# How a Nanobody Meets Probable RNA-Binding Protein 46

The target is Probable RNA-binding protein 46, and the binder is a nanobody. Both are numbered sequentially along the chains shown.

Target sequence: MEGWEGPPPPRGCEVFVGKIPRDMYEDELVPVFQRAGKIYEFRLMMEFSGENRGYAFVMYTTREEAQNAIKMLNNYEIRPGKFIGVCVSLDNCRLFIGAIPKEKKKEEILEEMKKVTEGVVDVIVYPSATDKTKNRGFAFVEYESHRAAAMARRKLIPGTMLF

Starting nanobody: EVQLVESGGGLVQTGDSLRLSCAASGSDFTFKYMAWFRQAPGKQRELVARVYSGLRPYYADFAKVRFTISRDTAKQTVYLQMSSLRPEDTAVYYCAVRLEGKWYWGQGTQVTVSS

A model of the two together, with the target as the first chain:
Amino acid sequence: MEGWEGPPPPRGCEVFVGKIPRDMYEDELVPVFQRAGKIYEFRLMMEFSGENRGYAFVMYTTREEAQNAIKMLNNYEIRPGKFIGVCVSLDNCRLFIGAIPKEKKKEEILEEMKKVTEGVVDVIVYPSATDKTKNRGFAFVEYESHRAAAMARRKLIPGTMLF
Amino acid sequence: EVQLVESGGGLVQTGDSLRLSCAASGSDFTFKYMAWFRQAPGKQRELVARVYSGLRPYYADFAKVRFTISRDTAKQTVYLQMSSLRPEDTAVYYCAVRLEGKWYWGQGTQVTVSS
């Protein structure tokens, strides 16, 4: 088997890449991103037409490599006049949870999510614009890995009572 | 000139397995990017799987569980192991390589899955 065979990297190892010319593929992109570090997974998003969707996710093997990629390659001129964007990917380890009572605090939500799913690292809660002591009725749950988030999604079927 | 020759297609029954092969040849033989596509009658060509040397293979959703792409670099050959075949997998399967920003295609091999 070619490629990386170890376990999935910890969170913080993935970058989002945008503004990719639609006729580019891994043969042109991978050598550029390999300059920043060892690639665990390269996901170029594709349309049925065979063109890419203008973005990709690049998961490195360490956080340092991902940060190096942002430093080296954000605003990199991938072709004359074409500049790509590279930033931290925040969506690979997070799960959206809605229907949260507005009086619940971050700590309460964290405790409940740890009881019902595995691999919880943090909960992101935004205050209401009209009452900063209350949340907006939703939260994002951050997991230790993409796998942990995916497994949690499977456990939390629609209609599951969380609070 | 890059030439691709697919083989291994045929008529099979639902639940059967097939292994497709594609031998690549040309004057400069180290192909880093190899793929399988398929095209059913009246539909657009769609990716099945692709592999870039040194990276994990990428699979379309319908292929993730049932199909495996692999390479024999010494023979410049790419394979597609297909299992648990269903009638909706009926299509012409094309081998493809990408070299210097351009796709090269084989003639295709027909796979027909009967109920």

Every structure and every judgement of binding below was computed, not measured, so whether any of these designs binds in reality is unknown.

## The first and second loops

The first variant carried the swap R56N, in CDR2. It was predicted to bind the target about as strongly as the parent, the best design so far, which here was the starting nanobody. The swap replaced a long, positively charged side chain with a short, neutral, polar one. Neither version was placed reliably against the target, so no contact explains the result. The parent stayed as it was.

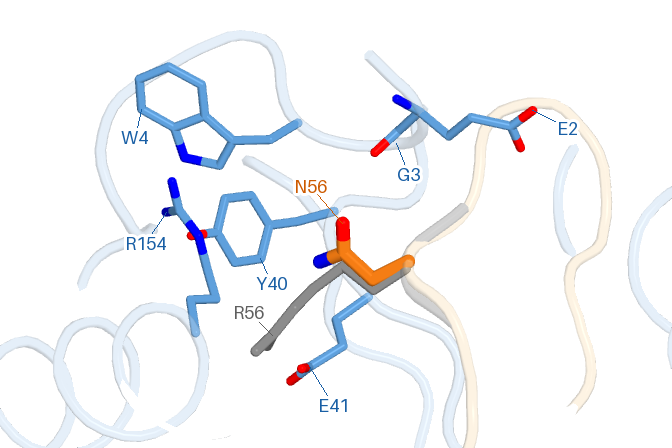
Close-up of R56N, with the old side chain gray, the new one orange and the target's E2, G3, W4, Y40, E41 and R154 blue; the old binder is laid onto the new pose. Each close-up shows one of several predicted models, with close polar atoms joined by dashes; the discussion ignores those that don't recur across predictions.

With the parent as the baseline, Y33R, in CDR1, was predicted to lower affinity for the target. An aromatic ring gave way to a flexible, positively charged chain. The model again gave no dependable pose for either version, so what the tyrosine had been doing, and what the arginine failed to do, could not be read from contacts. Y33 was kept.

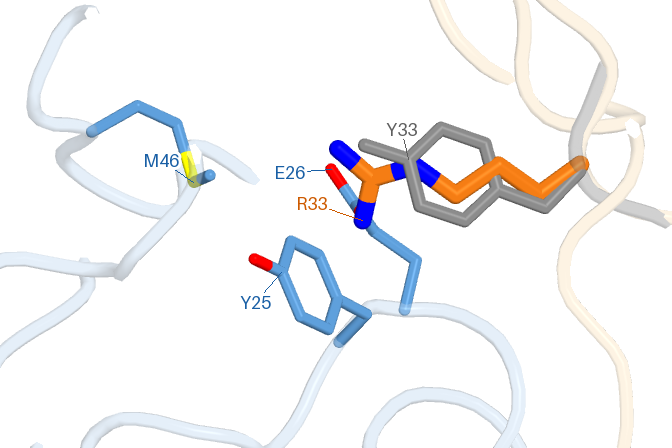
Close-up of Y33R with the target's Y25, E26 and M46, the old binder laid onto the new pose.

With G54S in place, in CDR2, the binder plausibly bound the target about the same, by prediction. Serine adds a small hydroxyl-bearing side chain where glycine has none. With no trustworthy pose before or after, the most that can be inferred is that this small addition was tolerated. The parent was unchanged.

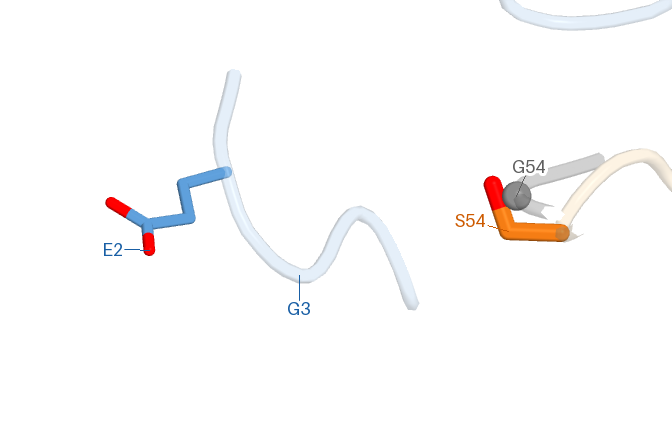
Close-up of G54S with the target's E2 and G3.

Y33F returned to CDR1, and the variant was predicted to bind the target more strongly than the parent. The swap removed only the tyrosine's hydroxyl. The parent still lacked a reliable pose, but in the variant F33 packed against the target's Y25 and D27. A plain ring may suit this spot because Y25 offers another aromatic surface. Y33F was carried forward into a new parent.

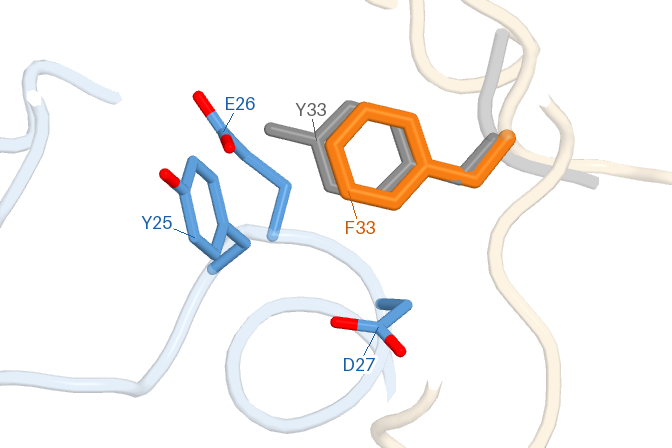
Close-up of Y33F with the target's Y25, E26 and D27.

## The loops against the target's helix

With the new parent as the baseline, Y58F, in CDR2, was predicted to keep affinity at the same level. Y58 had packed against the target's M46, and F58 did likewise. Elsewhere, the backbone of G54 gained a hydrogen bond to the target's E2, without a visible gain in predicted binding. The likely reason for the tie is that the ring, not the hydroxyl, made the contact with M46. Y58 was retained.

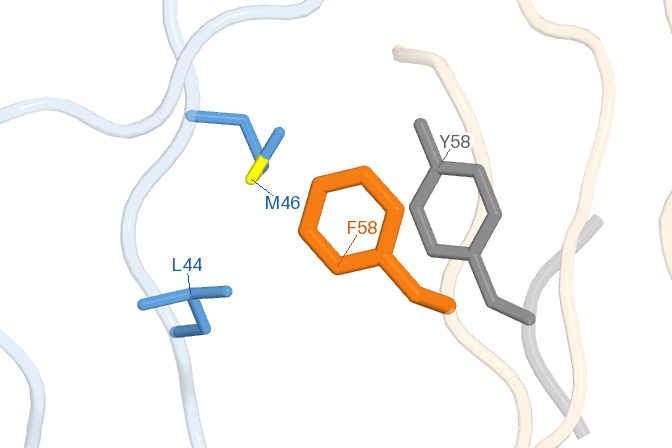
Close-up of Y58F with the target's L44 and M46.

With F33K in place, the binder was predicted to bind the target far worse. In the parent, F33 packed against the target's Y25 and D27; the lysine variant had no dependable pose at all. Lysine's positive charge might have been expected to suit acidic D27, but it evidently did not make up for the lost aromatic ring. F33 stayed.

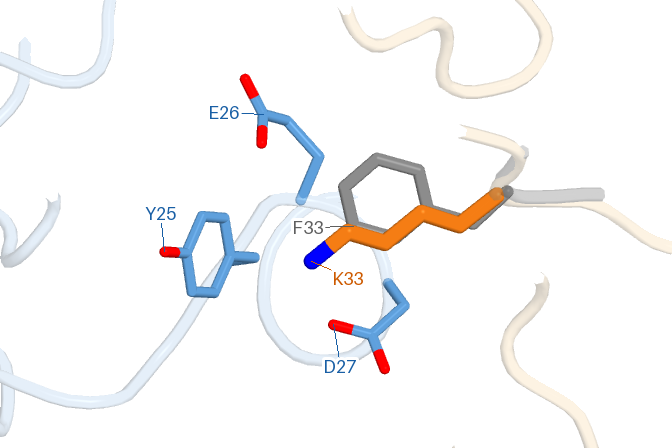
Close-up of F33K with the target's Y25, E26 and D27, the variant laid onto the earlier design's pose.

The next variant, Y52V, changed the middle of CDR2, and it was predicted to bind less strongly than the parent. Y52 had lain against the target's E26, D27 and V30, whereas the valine variant could not be placed with confidence. Valine is hydrophobic but much smaller, so it probably could not cover the same surface. Y52 was kept.

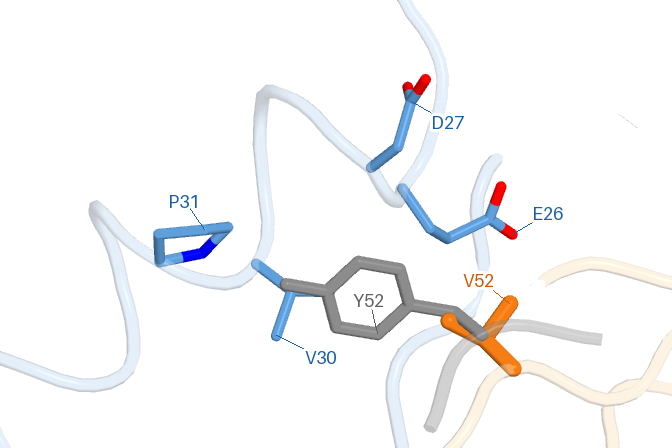
Close-up of Y52V with the target's E26, D27, V30 and P31.

## The third loop and the arginine beside it

With the parent as the baseline, L99R, in CDR3, was predicted to raise affinity for the target by a large margin. L99 had made no steady contact, and R99 itself only grazed the target's D27. More changed nearby: R98 formed a salt bridge with the target's E28, though it also sat close to the like-charged R79, and the backbone of G54 hydrogen-bonded to E2. Added positive charge facing an acidic stretch is a plausible cause, but R99's own slight contact does not account for so large an effect. L99R joined Y33F in the parent.

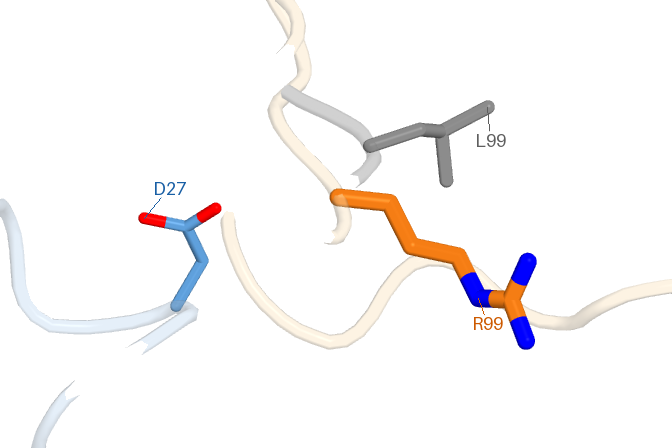
Close-up of L99R with the target's D27.

With R50G in place, in CDR2, the binder was predicted to bind far worse. R50 had packed against the target's Y25, E26 and M46 and formed a salt bridge with E26. Glycine has no side chain with which to do any of this, and the variant had no reliable pose. Losing both the charge pair and the packing is the likely reason. R50 remained.

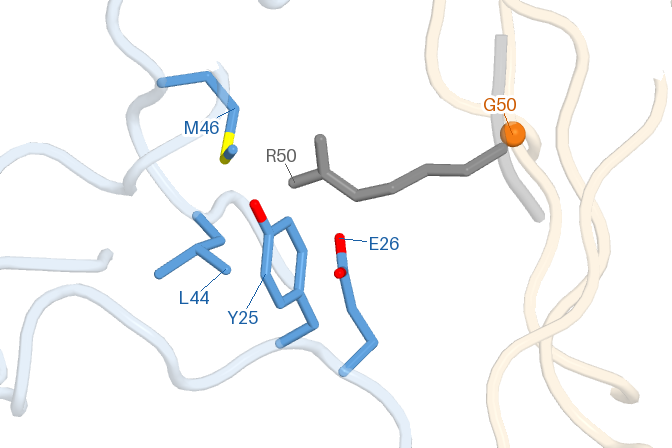
Close-up of R50G with the target's Y25, E26, L44 and M46.

R98Y, in CDR3, gave a variant predicted to bind the target far less strongly than the parent. R98 had been heavily engaged: its side chain hydrogen-bonded to the backbone of the target's D23, packed against Y25 and D27, and formed salt bridges with D27 and E28, despite the nearby positive charge of R79. The tyrosine variant yielded no trustworthy pose. Tyrosine can pack, but it carries no positive charge to pair with the two acids, which probably mattered most. R98 was kept.

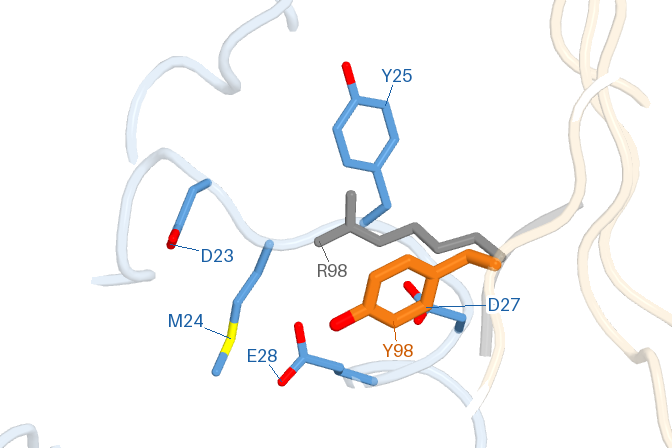
Close-up of R98Y with the target's D23, M24, Y25, D27 and E28, the variant laid onto the earlier design's pose.

## The CDR2 tyrosine

With the parent as the baseline, Y52F was predicted to lower affinity greatly. Y52 now packed against the target's E26, D27, V30 and P31; F52 kept the first three and lost P31. The backbone hydrogen bonds from G54 to E2 and G3 also disappeared, while the binder's E46 came to pack against F48. The hydroxyl seems to matter here, but the modest change in contacts does not fully explain so large a drop. Y52 stayed.

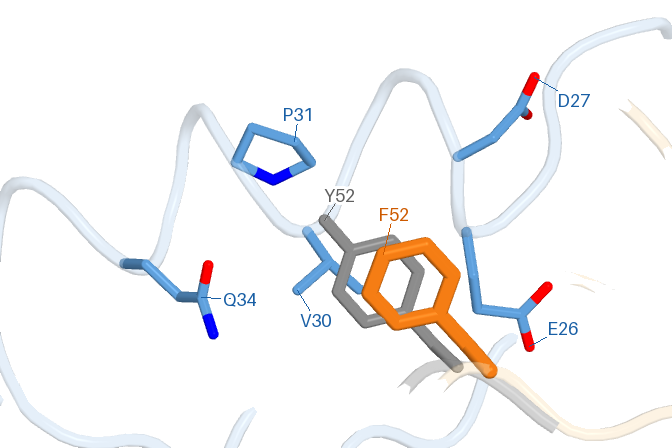
Close-up of Y52F with the target's E26, D27, V30, P31 and Q34.

With Y52K in place, the binder was again predicted to bind far worse. The tyrosine's packing against E26, D27, V30 and P31 was replaced by a variant without a dependable pose. Lysine could in principle attract the two acids, but it lacks an aromatic face to cover V30 and P31, a likely reason for the loss. The parent was unchanged.

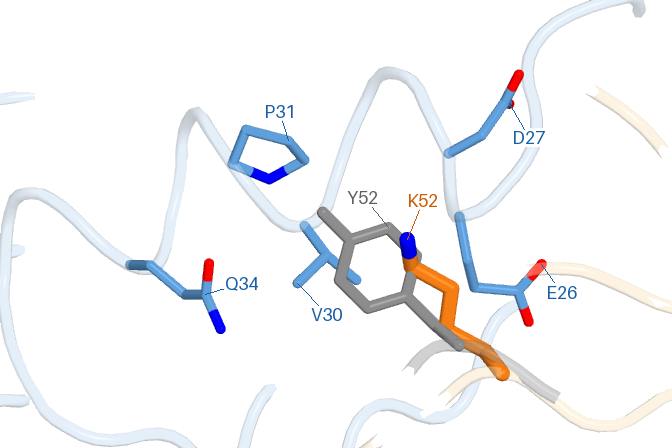
Close-up of Y52K with the target's E26, D27, V30, P31 and Q34.

The Y52N variant, too, was predicted to bind the target far less strongly than the parent. Asparagine is polar, uncharged and much smaller than tyrosine, and no reliable pose emerged to replace the contacts with E26, D27, V30 and P31. Its small size probably left that surface uncovered. Y52 was retained.

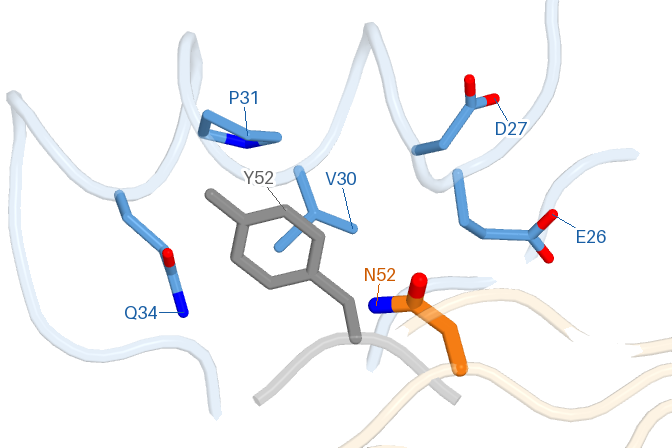
Close-up of Y52N with the target's E26, D27, V30, P31 and Q34.

## From the strand edge to CDR1

With the parent as the baseline, Y58D, in CDR2, was predicted to raise affinity for the target. Y58 had packed against the target's M46, while D58 made only a faint contact with L44. Around it, the side chain of R50 gained a hydrogen bond to the backbone of L44 but gave up its packing on Y25, and G54 lost its backbone hydrogen bonds to E2 and G3. The new bond from R50 may contribute, though the mixed contacts do not settle the matter. Y58D was carried forward.

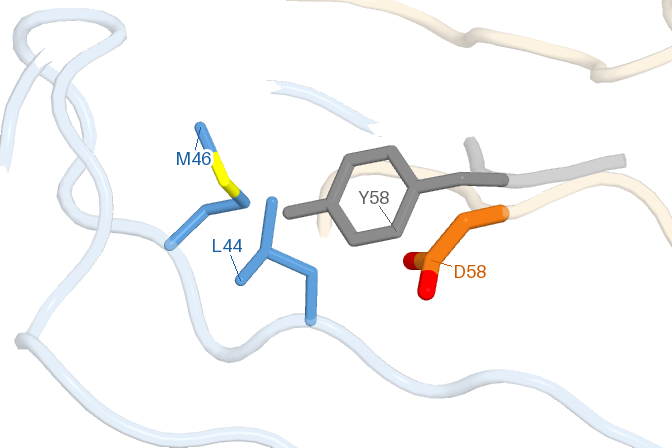
Close-up of Y58D with the target's L44 and M46.

With F33Y in place, which restored the original CDR1 residue, the binder was predicted to bind worse. F33 had packed against the target's Y25, E26 and D27; Y33 kept the first two and lost D27. Nearby, R50 lost its packing on E26, Y52 on P31 and L55 on V30, while L55 reached F42 and the backbone of L47 bonded to that of F48. The added hydroxyl probably suits this packing site less well than a plain ring. F33 stayed.

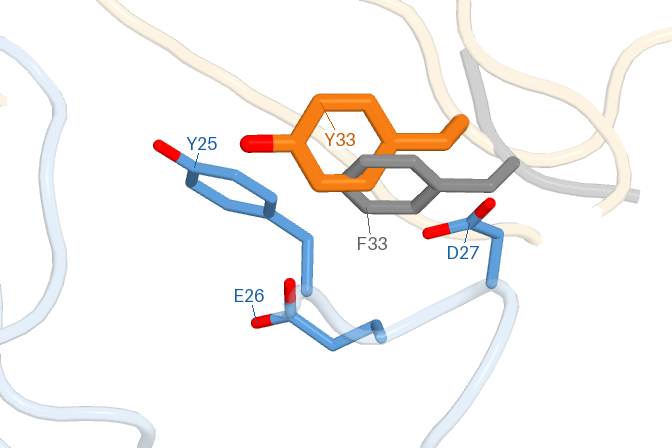
Close-up of F33Y with the target's Y25, E26 and D27.

The best design overall was therefore the starting nanobody with Y33F, L99R and Y58D. It was predicted to bind far more strongly than the start, with moderate confidence in its modelled interface.

Final nanobody: EVQLVESGGGLVQTGDSLRLSCAASGSDFTFKFMAWFRQAPGKQRELVARVYSGLRPDYADFAKVRFTISRDTAKQTVYLQMSSLRPEDTAVYYCAVRREGKWYWGQGTQVTVSS

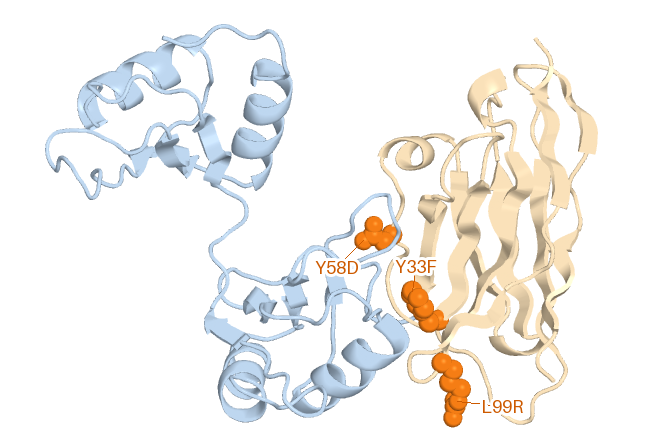
The whole final complex, with the target pale blue, the binder pale orange and the side chains that differ from the start shown as orange spheres.

## What this target wants from a binder

The predictions favor a binder that brings positive charge and aromatic rings to the target's acidic helix, E26 to E28, and the residues around it.

Two arginines carry the charge. R98 pairs with D27 and E28 and reaches the backbone of D23; R50 pairs with E26 and reaches the backbone of L44. Losing either was predicted to be very costly, although only one replacement was tried at each. Arginine was also strongly favored over leucine at position 99, even though its direct contact is slight.

Two aromatic positions are not interchangeable. Position 33 favors phenylalanine, which packs on Y25, E26 and D27; tyrosine was weaker, and arginine and lysine fared poorly. Position 52 favors tyrosine, which covers E26, D27, V30 and P31. Valine, phenylalanine, lysine and asparagine were all predicted to be worse, so neither charge nor a bare ring is enough there.

The edges are less certain. At position 58, aspartate was favored over tyrosine, for reasons the contacts leave open, while phenylalanine merely matched tyrosine. In the final model R56 pairs with the target's E41 and packs on W4, yet asparagine did about as well there in the starting design, so its value is unproven. Serine at position 54 was likewise neutral in that early background. Finally, the backbones of E100 and G101 hydrogen-bond to D27, so the shape of CDR3 may matter as well as its side chains.

What to avoid, on these predictions, is removing the arginines at 50 and 98, placing a positive charge at 33, or replacing the tyrosine at 52.